# Designing a nanobody against an adenylate kinase isoenzyme 6 homolog

A phenylalanine on a helix, with acidic side chains nearby, marks this site on the adenylate kinase isoenzyme 6 homolog from Eimeriidae. All structures and binding outcomes here are computational estimates, and none has been measured.

Target sequence: MQRRPNILVTGTPGVGKTTFCQQLAEDLDLEHINVGKLISDESLFQEWDDELKCSIFDEDKVADRLNELLSSGGKLVDFHSCDFMEPSWFALVFVLRAETHIIYDRLAARHYSESKIQENVQSEIFQVLLDEATETFGEEKVTQLQSNVMDDLTTNIAVATQKYQAALGVACGQ

Starting nanobody: QVQLVETGGGLVQPGGSLRLSCTASGFTGRISVSTWYRQAPGKQRELVAVIGSRLGKENYTDSVRGRFTISRDNTKNMVYLQMNSLKPEDTAVYYCNVRNSGSWGQGTQVTVSS

Backbone model:
Amino acid sequence: MQRRPNILVTGTPGVGKTTFCQQLAEDLDLEHINVGKLISDESLFQEWDDELKCSIFDEDKVADRLNELLSSGGKLVDFHSCDFMEPSWFALVFVLRAETHIIYDRLAARHYSESKIQENVQSEIFQVLLDEATETFGEEKVTQLQSNVMDDLTTNIAVATQKYQAALGVACGQ
Amino acid sequence: QVQLVETGGGLVQPGGSLRLSCTASGFTGRISVSTWYRQAPGKQRELVAVIGSRLGKENYTDSVRGRFTISRDNTKNMVYLQMNSLKPEDTAVYYCNVRNSGSWGQGTQVTVSS
């Protein structure tokens, strides 16, 4: 049985990954895996701290679960951390980028604390996720996409669709 | 309950060195992406150095590149910042952070003065 390529979409919280992933998965008939939701739904934490209302996800548990889910192909994975993932899982990696004031505004609308907003803004300035994805998967698999305005969504879907169809053609030998 | 404690700050002359340590307690597994920030009086907190989770890739702000080195010891849940060739503009309170920890420590004061 031929497996369809898997896609990773990553980027700093606030760049618009969820909206992009929902539209792309619908257009390409892929199963969207929101890893943040997966972690929460399946309790893939090291330890939950009820007093602080926070947790740290367990990379090994998440990696084991993704290995199972990705084995059948046709998945679109959405997460803000990727250096624990296996390079062989994905044919394509998209790193969404956004201007810092846009990230600030989006995270503020989600009621992030000022401290957490500043952490993510600085992470985007330092290109932490872009460097992480490039190191993990190699430059050949990684495509940067600007995600600042709604017209970017249309452009980004077109680019991702074209690259997916090219990757699908290689997998099918056509 | 993750707790972050920074140590190793102090008063040093220009050109000197310090090594900061960050103890991250309450973890039952691997420390994730870790960062050092600093905040000078009257300024916004700025990112200084970052180290990745699995591969340990390091990145630095331009003003410290070549002088500072971030490192991590997962067996001890420790993150370090080796600071060499210190300059007066490096004077600040230094904070460590681990991705998804949800909190900041008290920080450690570094003062570089002639």

Numbering runs sequentially along each chain, with no antibody scheme, and swaps are always in the nanobody. At the start, its framework residues L47 and T61 rest on that phenylalanine, target F126, while its three binding loops, CDR1 to CDR3, reach other parts of the site. Each round is compared with the best design so far.

1. What does S to Y at position 32 do? This CDR1 serine only grazes target E59. Result: Predicted binding is reduced, and the complex cannot be modelled with confidence. An aromatic ring may be too bulky here.

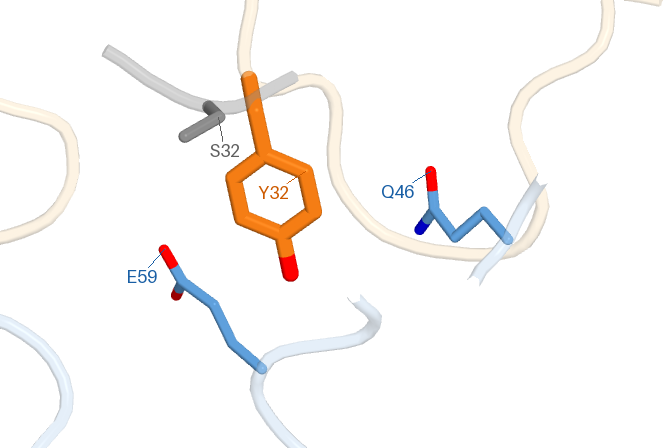
S to Y at position 32 near target Q46 and E59, with the old side chain gray, the new one orange and target residues blue. In every panel, a dashed line is a polar contact in that particular model; a bond that most other predictions lack is treated as absent in the text.

2. How does N to L at position 100 fare? This CDR3 asparagine lightly touches target S55, I56 and F57. Result: The swap is expected to hurt, and no reliable pose emerges. Leucine lacks the hydrogen-bonding amide, which may matter more than those faint contacts suggest.

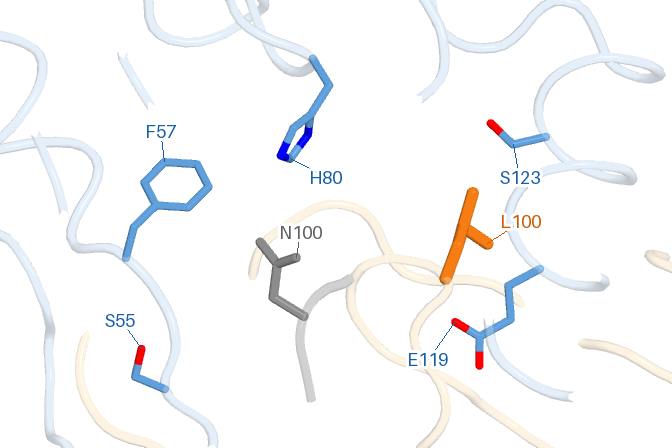
N to L at position 100, with target S55, F57 and H80.

3. What comes of G to F at position 29, G to K at 52 and S to G at 101? G29 in CDR1 brushes target Q46, while G52 in CDR2 and S101 in CDR3 have no steady partner. Result: The trio is strongly disfavored by the calculation, and its placement is uncertain. Large side chains replacing glycines could cause crowding, but no swap can be singled out.

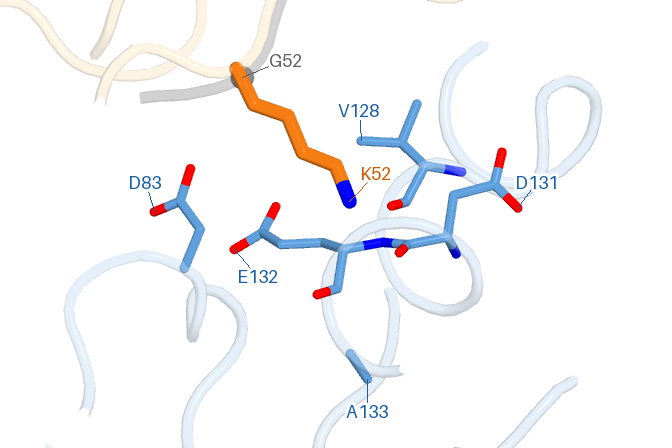
G to K at position 52, with target D83, D131 and E132.

4. Does G to L at position 26 matter? This CDR1 glycine makes no lasting contact. Result: Predicted binding is essentially unchanged, so G26 stays. The leucine finds no partner either, and the backbone hydrogen bond from nanobody T28 to target Q46 disappears at no evident cost.

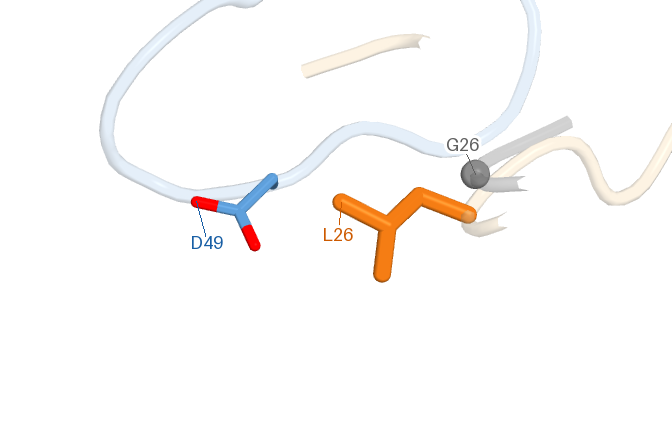
G to L at position 26, with target D49.

5. What about R to L at position 54? This CDR2 arginine skims target D83, F84 and M85. Result: The calculation rates both alike, and R54 stays. Leucine lies against target E135 and T136, and its backbone hydrogen-bonds to E135. Those gains may be offset as nanobody T28 loses its bond to target Q46 and nanobody K57 stops packing on target E135.

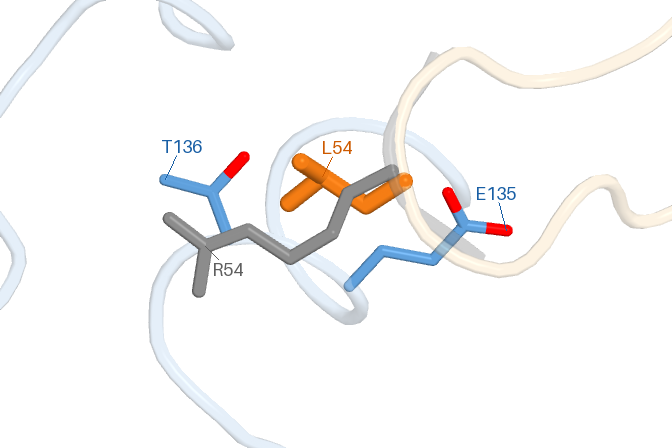
R to L at position 54, with target E135 and T136.

6. What follows from R to G at position 99? This CDR3 arginine hydrogen-bonds to target S81 and forms a salt bridge with target E132. Result: The variant is predicted to bind far worse, with no trustworthy pose. Glycine can supply neither interaction, so the arginine is probably an anchor.

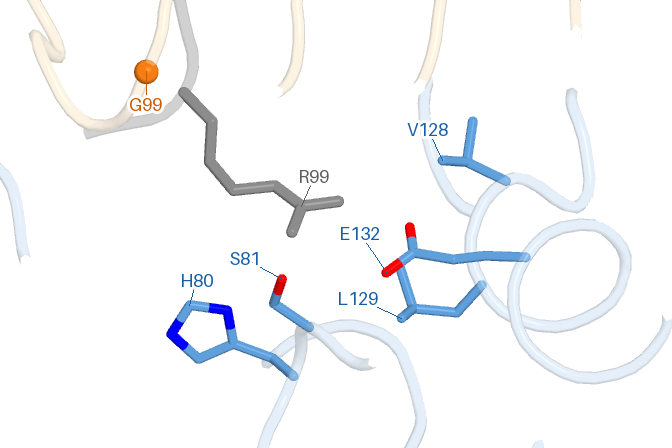
R to G at position 99, with target S81 and E132.

7. How does G to R at position 29 turn out? The glycine has only its faint contact with target Q46. Result: Predicted binding is improved, and this becomes the best design so far. R29 packs against target E59 and D60 and forms salt bridges with both, so a long, positive side chain seems to suit this acidic helix. Nanobody N59 also settles onto target F126, while nanobody T28 loses its bond to target Q46.

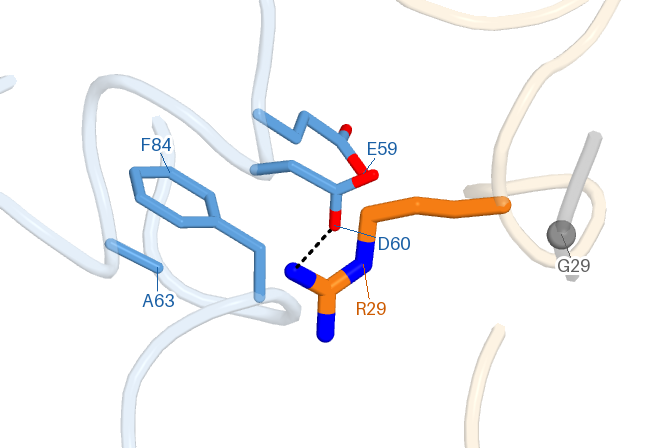
G to R at position 29, with target E59, D60, A63 and F84.

8. What happens with I to K at position 31, R to Y at 99 and S to N at 101? I31 in CDR1 has no steady contact, R99 holds target S81 and E132, and S101 grazes target I56. Result: The combination is expected to hurt greatly. K31 reaches target E59, Y99 rests on target S123, V128 and L129, and N101 still only grazes target I56. Nanobody R30 gains a salt bridge to target E86, but nanobody S32 and S53 lose contacts with target D83. Losing R99 is a likely cause, given round 6, though it is not isolated here.

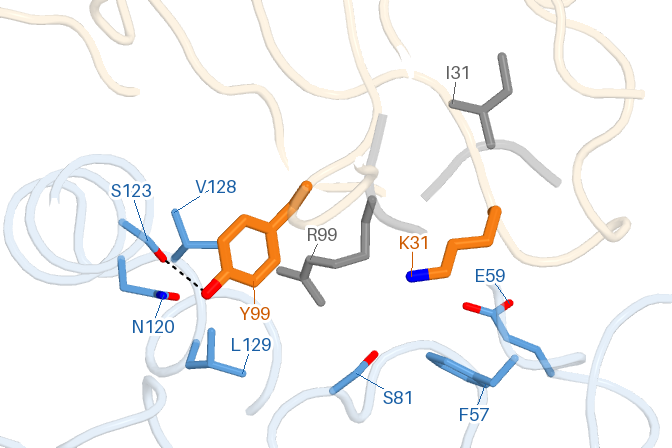
R to Y at position 99 and I to K at position 31, with target E59, S123, V128 and L129.

9. What is the effect of R to W at position 54, N to G at 100 and S to N at 101? R54 now hydrogen-bonds to the backbone of target D83 and M85 and packs on E135 and T136. N100 lies against target I56 and F57, bonding to the F57 backbone, and S101 brushes target I56. Result: Predicted binding is sharply reduced, and the pose is unresolved. Removing N100 may contribute, as in round 2, but the three effects cannot be separated.

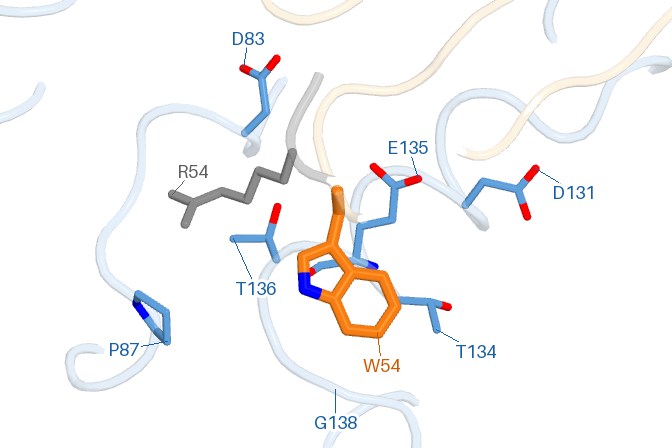
R to W at position 54, with target D83, E135 and T136.

10. How do G to T at position 52, R to W at 54 and N to R at 59 fare, all in CDR2? G52 skims target E135, R54 touches target D83, M85, E135 and T136, and N59 rests on target F126. Result: The set is strongly favored by the calculation, and all three swaps are carried forward. The pose shifts. T52 packs on target D131 and E135 and hydrogen-bonds to E135, which W54 also meets through packing and a backbone bond. R59 lies along target F126 and Q127, hydrogen-bonds to both and forms a salt bridge with target D131. In CDR1, T28 now bonds to target D60 and R29 reaches target A63 and the F84 backbone. Hydrogen-bond donors and positive charge plausibly suit this acidic stretch, but the credit is shared.

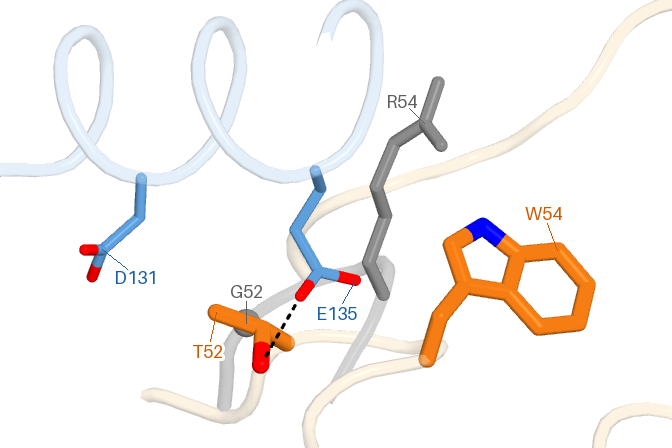
R to W at position 54 and G to T at position 52, with target D131 and E135.

11. What does T to I at position 28 do? The threonine hydrogen-bonds to target D60. Result: This variant is predicted to bind much worse. I28 has no steady partner, the pose moves, and nanobody R29 leaves target A63 and F84. The missing hydroxyl may have held CDR1 in place.

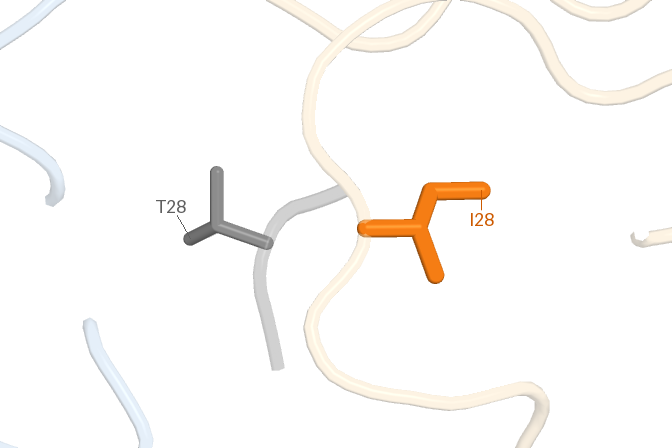
T to I at position 28, with no target residue close enough to draw.

12. What comes of R to H at position 59, R to P at 99 and G to P at 102? R59 engages target F126, Q127 and D131, R99 now forms salt bridges with target E59 and D83, and G102 in CDR3 has no stable contact. Result: The calculation heavily disfavors the set and finds no dependable pose. Two salt-bridging arginines are gone, and the prolines may distort CDR3.

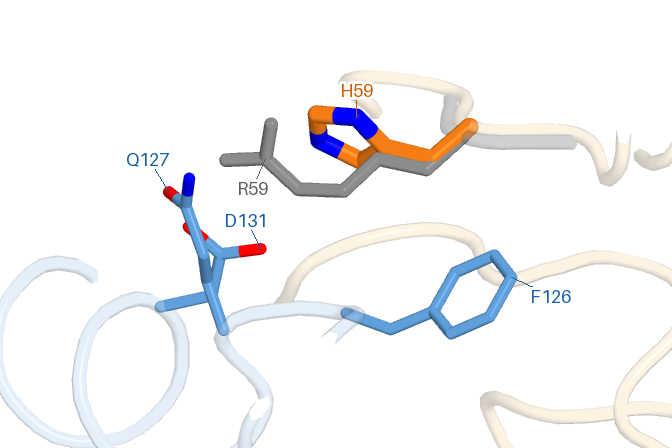
R to H at position 59, with target F126, Q127 and D131.

13. What about S to N at position 101 alone? The serine currently has no steady partner. Result: The swap is expected to help and joins the best design so far. N101 packs on target I56 and F57 and makes a backbone-to-backbone hydrogen bond with F57. Nanobody N100 gains contacts with target H80, and nanobody Q1 with target Q46. Asparagine may seat CDR3 better against the target loop. It also appeared in rounds 8 and 9, where companion swaps or the earlier pose may have masked its value.

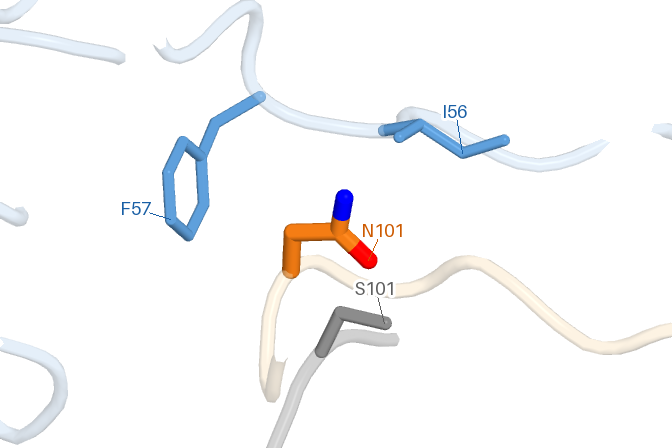
S to N at position 101, with target I56 and F57.

14. How does R to N at position 29 fare? The arginine now packs on target E59, A63 and F84, bonds to the F84 backbone and forms a salt bridge with target E86. Result: Predicted binding is reduced. N29 still touches target E59 and F84 and hydrogen-bonds to D60, but the salt bridge is gone. Length and charge both appear useful here.

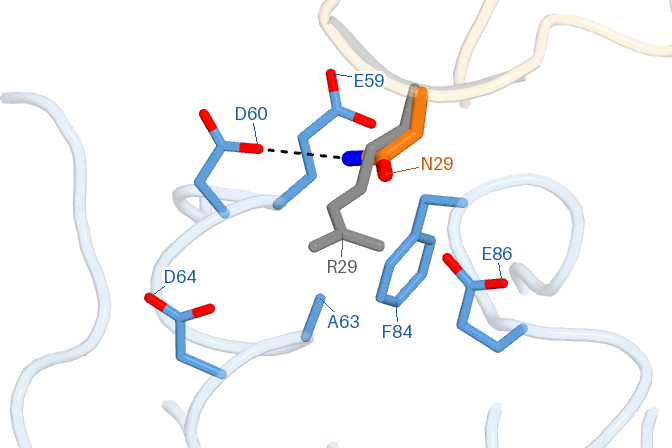
R to N at position 29, with target E59, D60, F84 and E86.

15. What follows from K to Y at position 57? This CDR2 lysine now only brushes target D131. Result: The swap is expected to hurt badly, and the pose becomes uncertain. So faint a contact does not explain this, though lost charge or added bulk might.

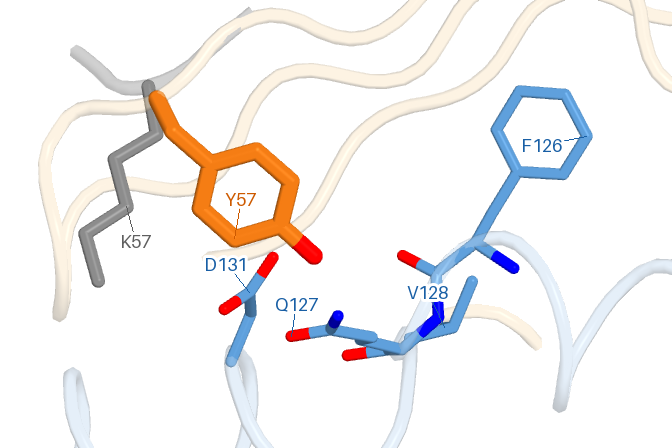
K to Y at position 57, with target F126, Q127 and D131.

16. Does T to S at position 28 matter? The threonine still hydrogen-bonds to target D60. Result: Predicted binding is about the same, and T28 stays. Serine keeps the bond. Together with round 11, this suggests that the hydroxyl counts for more than the methyl group.

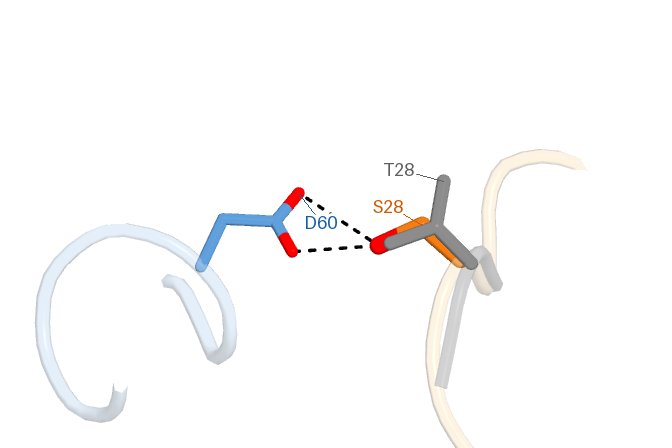
T to S at position 28, with target D60.

17. What does I to S at position 31 do? The isoleucine makes glancing contact with target D83. Result: The swap is disfavored by the calculation. S31 touches target D83 just as lightly, so its own contacts offer no explanation. Elsewhere, nanobody S32 and N100 gain hydrogen bonds, while nanobody Q1 and V2 lose contacts with target Q46. The isoleucine may support the shape of CDR1.

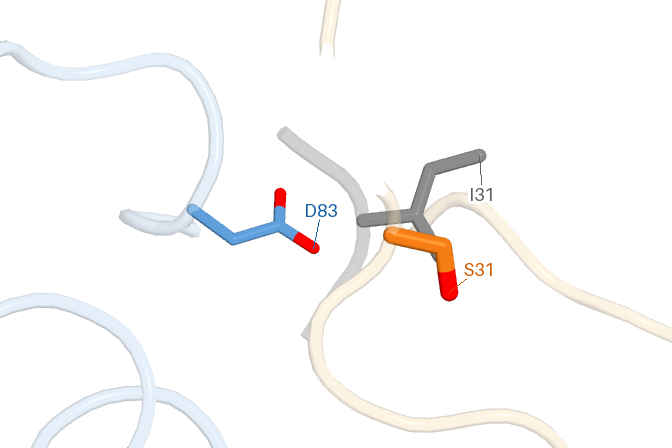
I to S at position 31, with target D83.

The best design overall comes from round 13 and carries R29, T52, W54, R59 and N101. It is predicted to bind far better than the start, with a confidently modelled interface.

Final nanobody: QVQLVETGGGLVQPGGSLRLSCTASGFTRRISVSTWYRQAPGKQRELVAVITSWLGKERYTDSVRGRFTISRDNTKNMVYLQMNSLKPEDTAVYYCNVRNNGSWGQGTQVTVSS

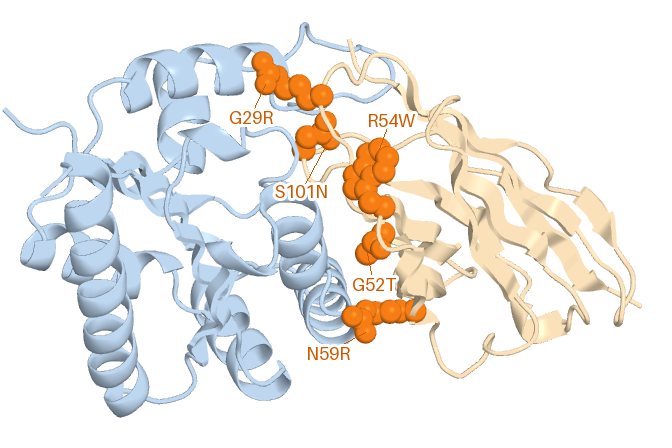
The final complex, with the target pale blue, the nanobody pale orange and the changed side chains as orange spheres.

What does this target want from a binder? The predictions favor long, positive side chains facing its acidic residues: nanobody R29 at target E86, R99 at target E59 and D83, and R59 at target D131. They favor a small hydroxyl side chain at position 28 for target D60, and asparagines at 100 and 101 beside target H80, I56 and F57. T52 and W54 against target E135 are favored as a set with R59, while nanobody L47, V50 and R59 cover target F126. The calculations argue against giving up the arginines at 29 or 99, placing tyrosine at 32 or 57, shrinking I31 to serine, or replacing the polar residues at 28 and 100 with hydrophobic ones.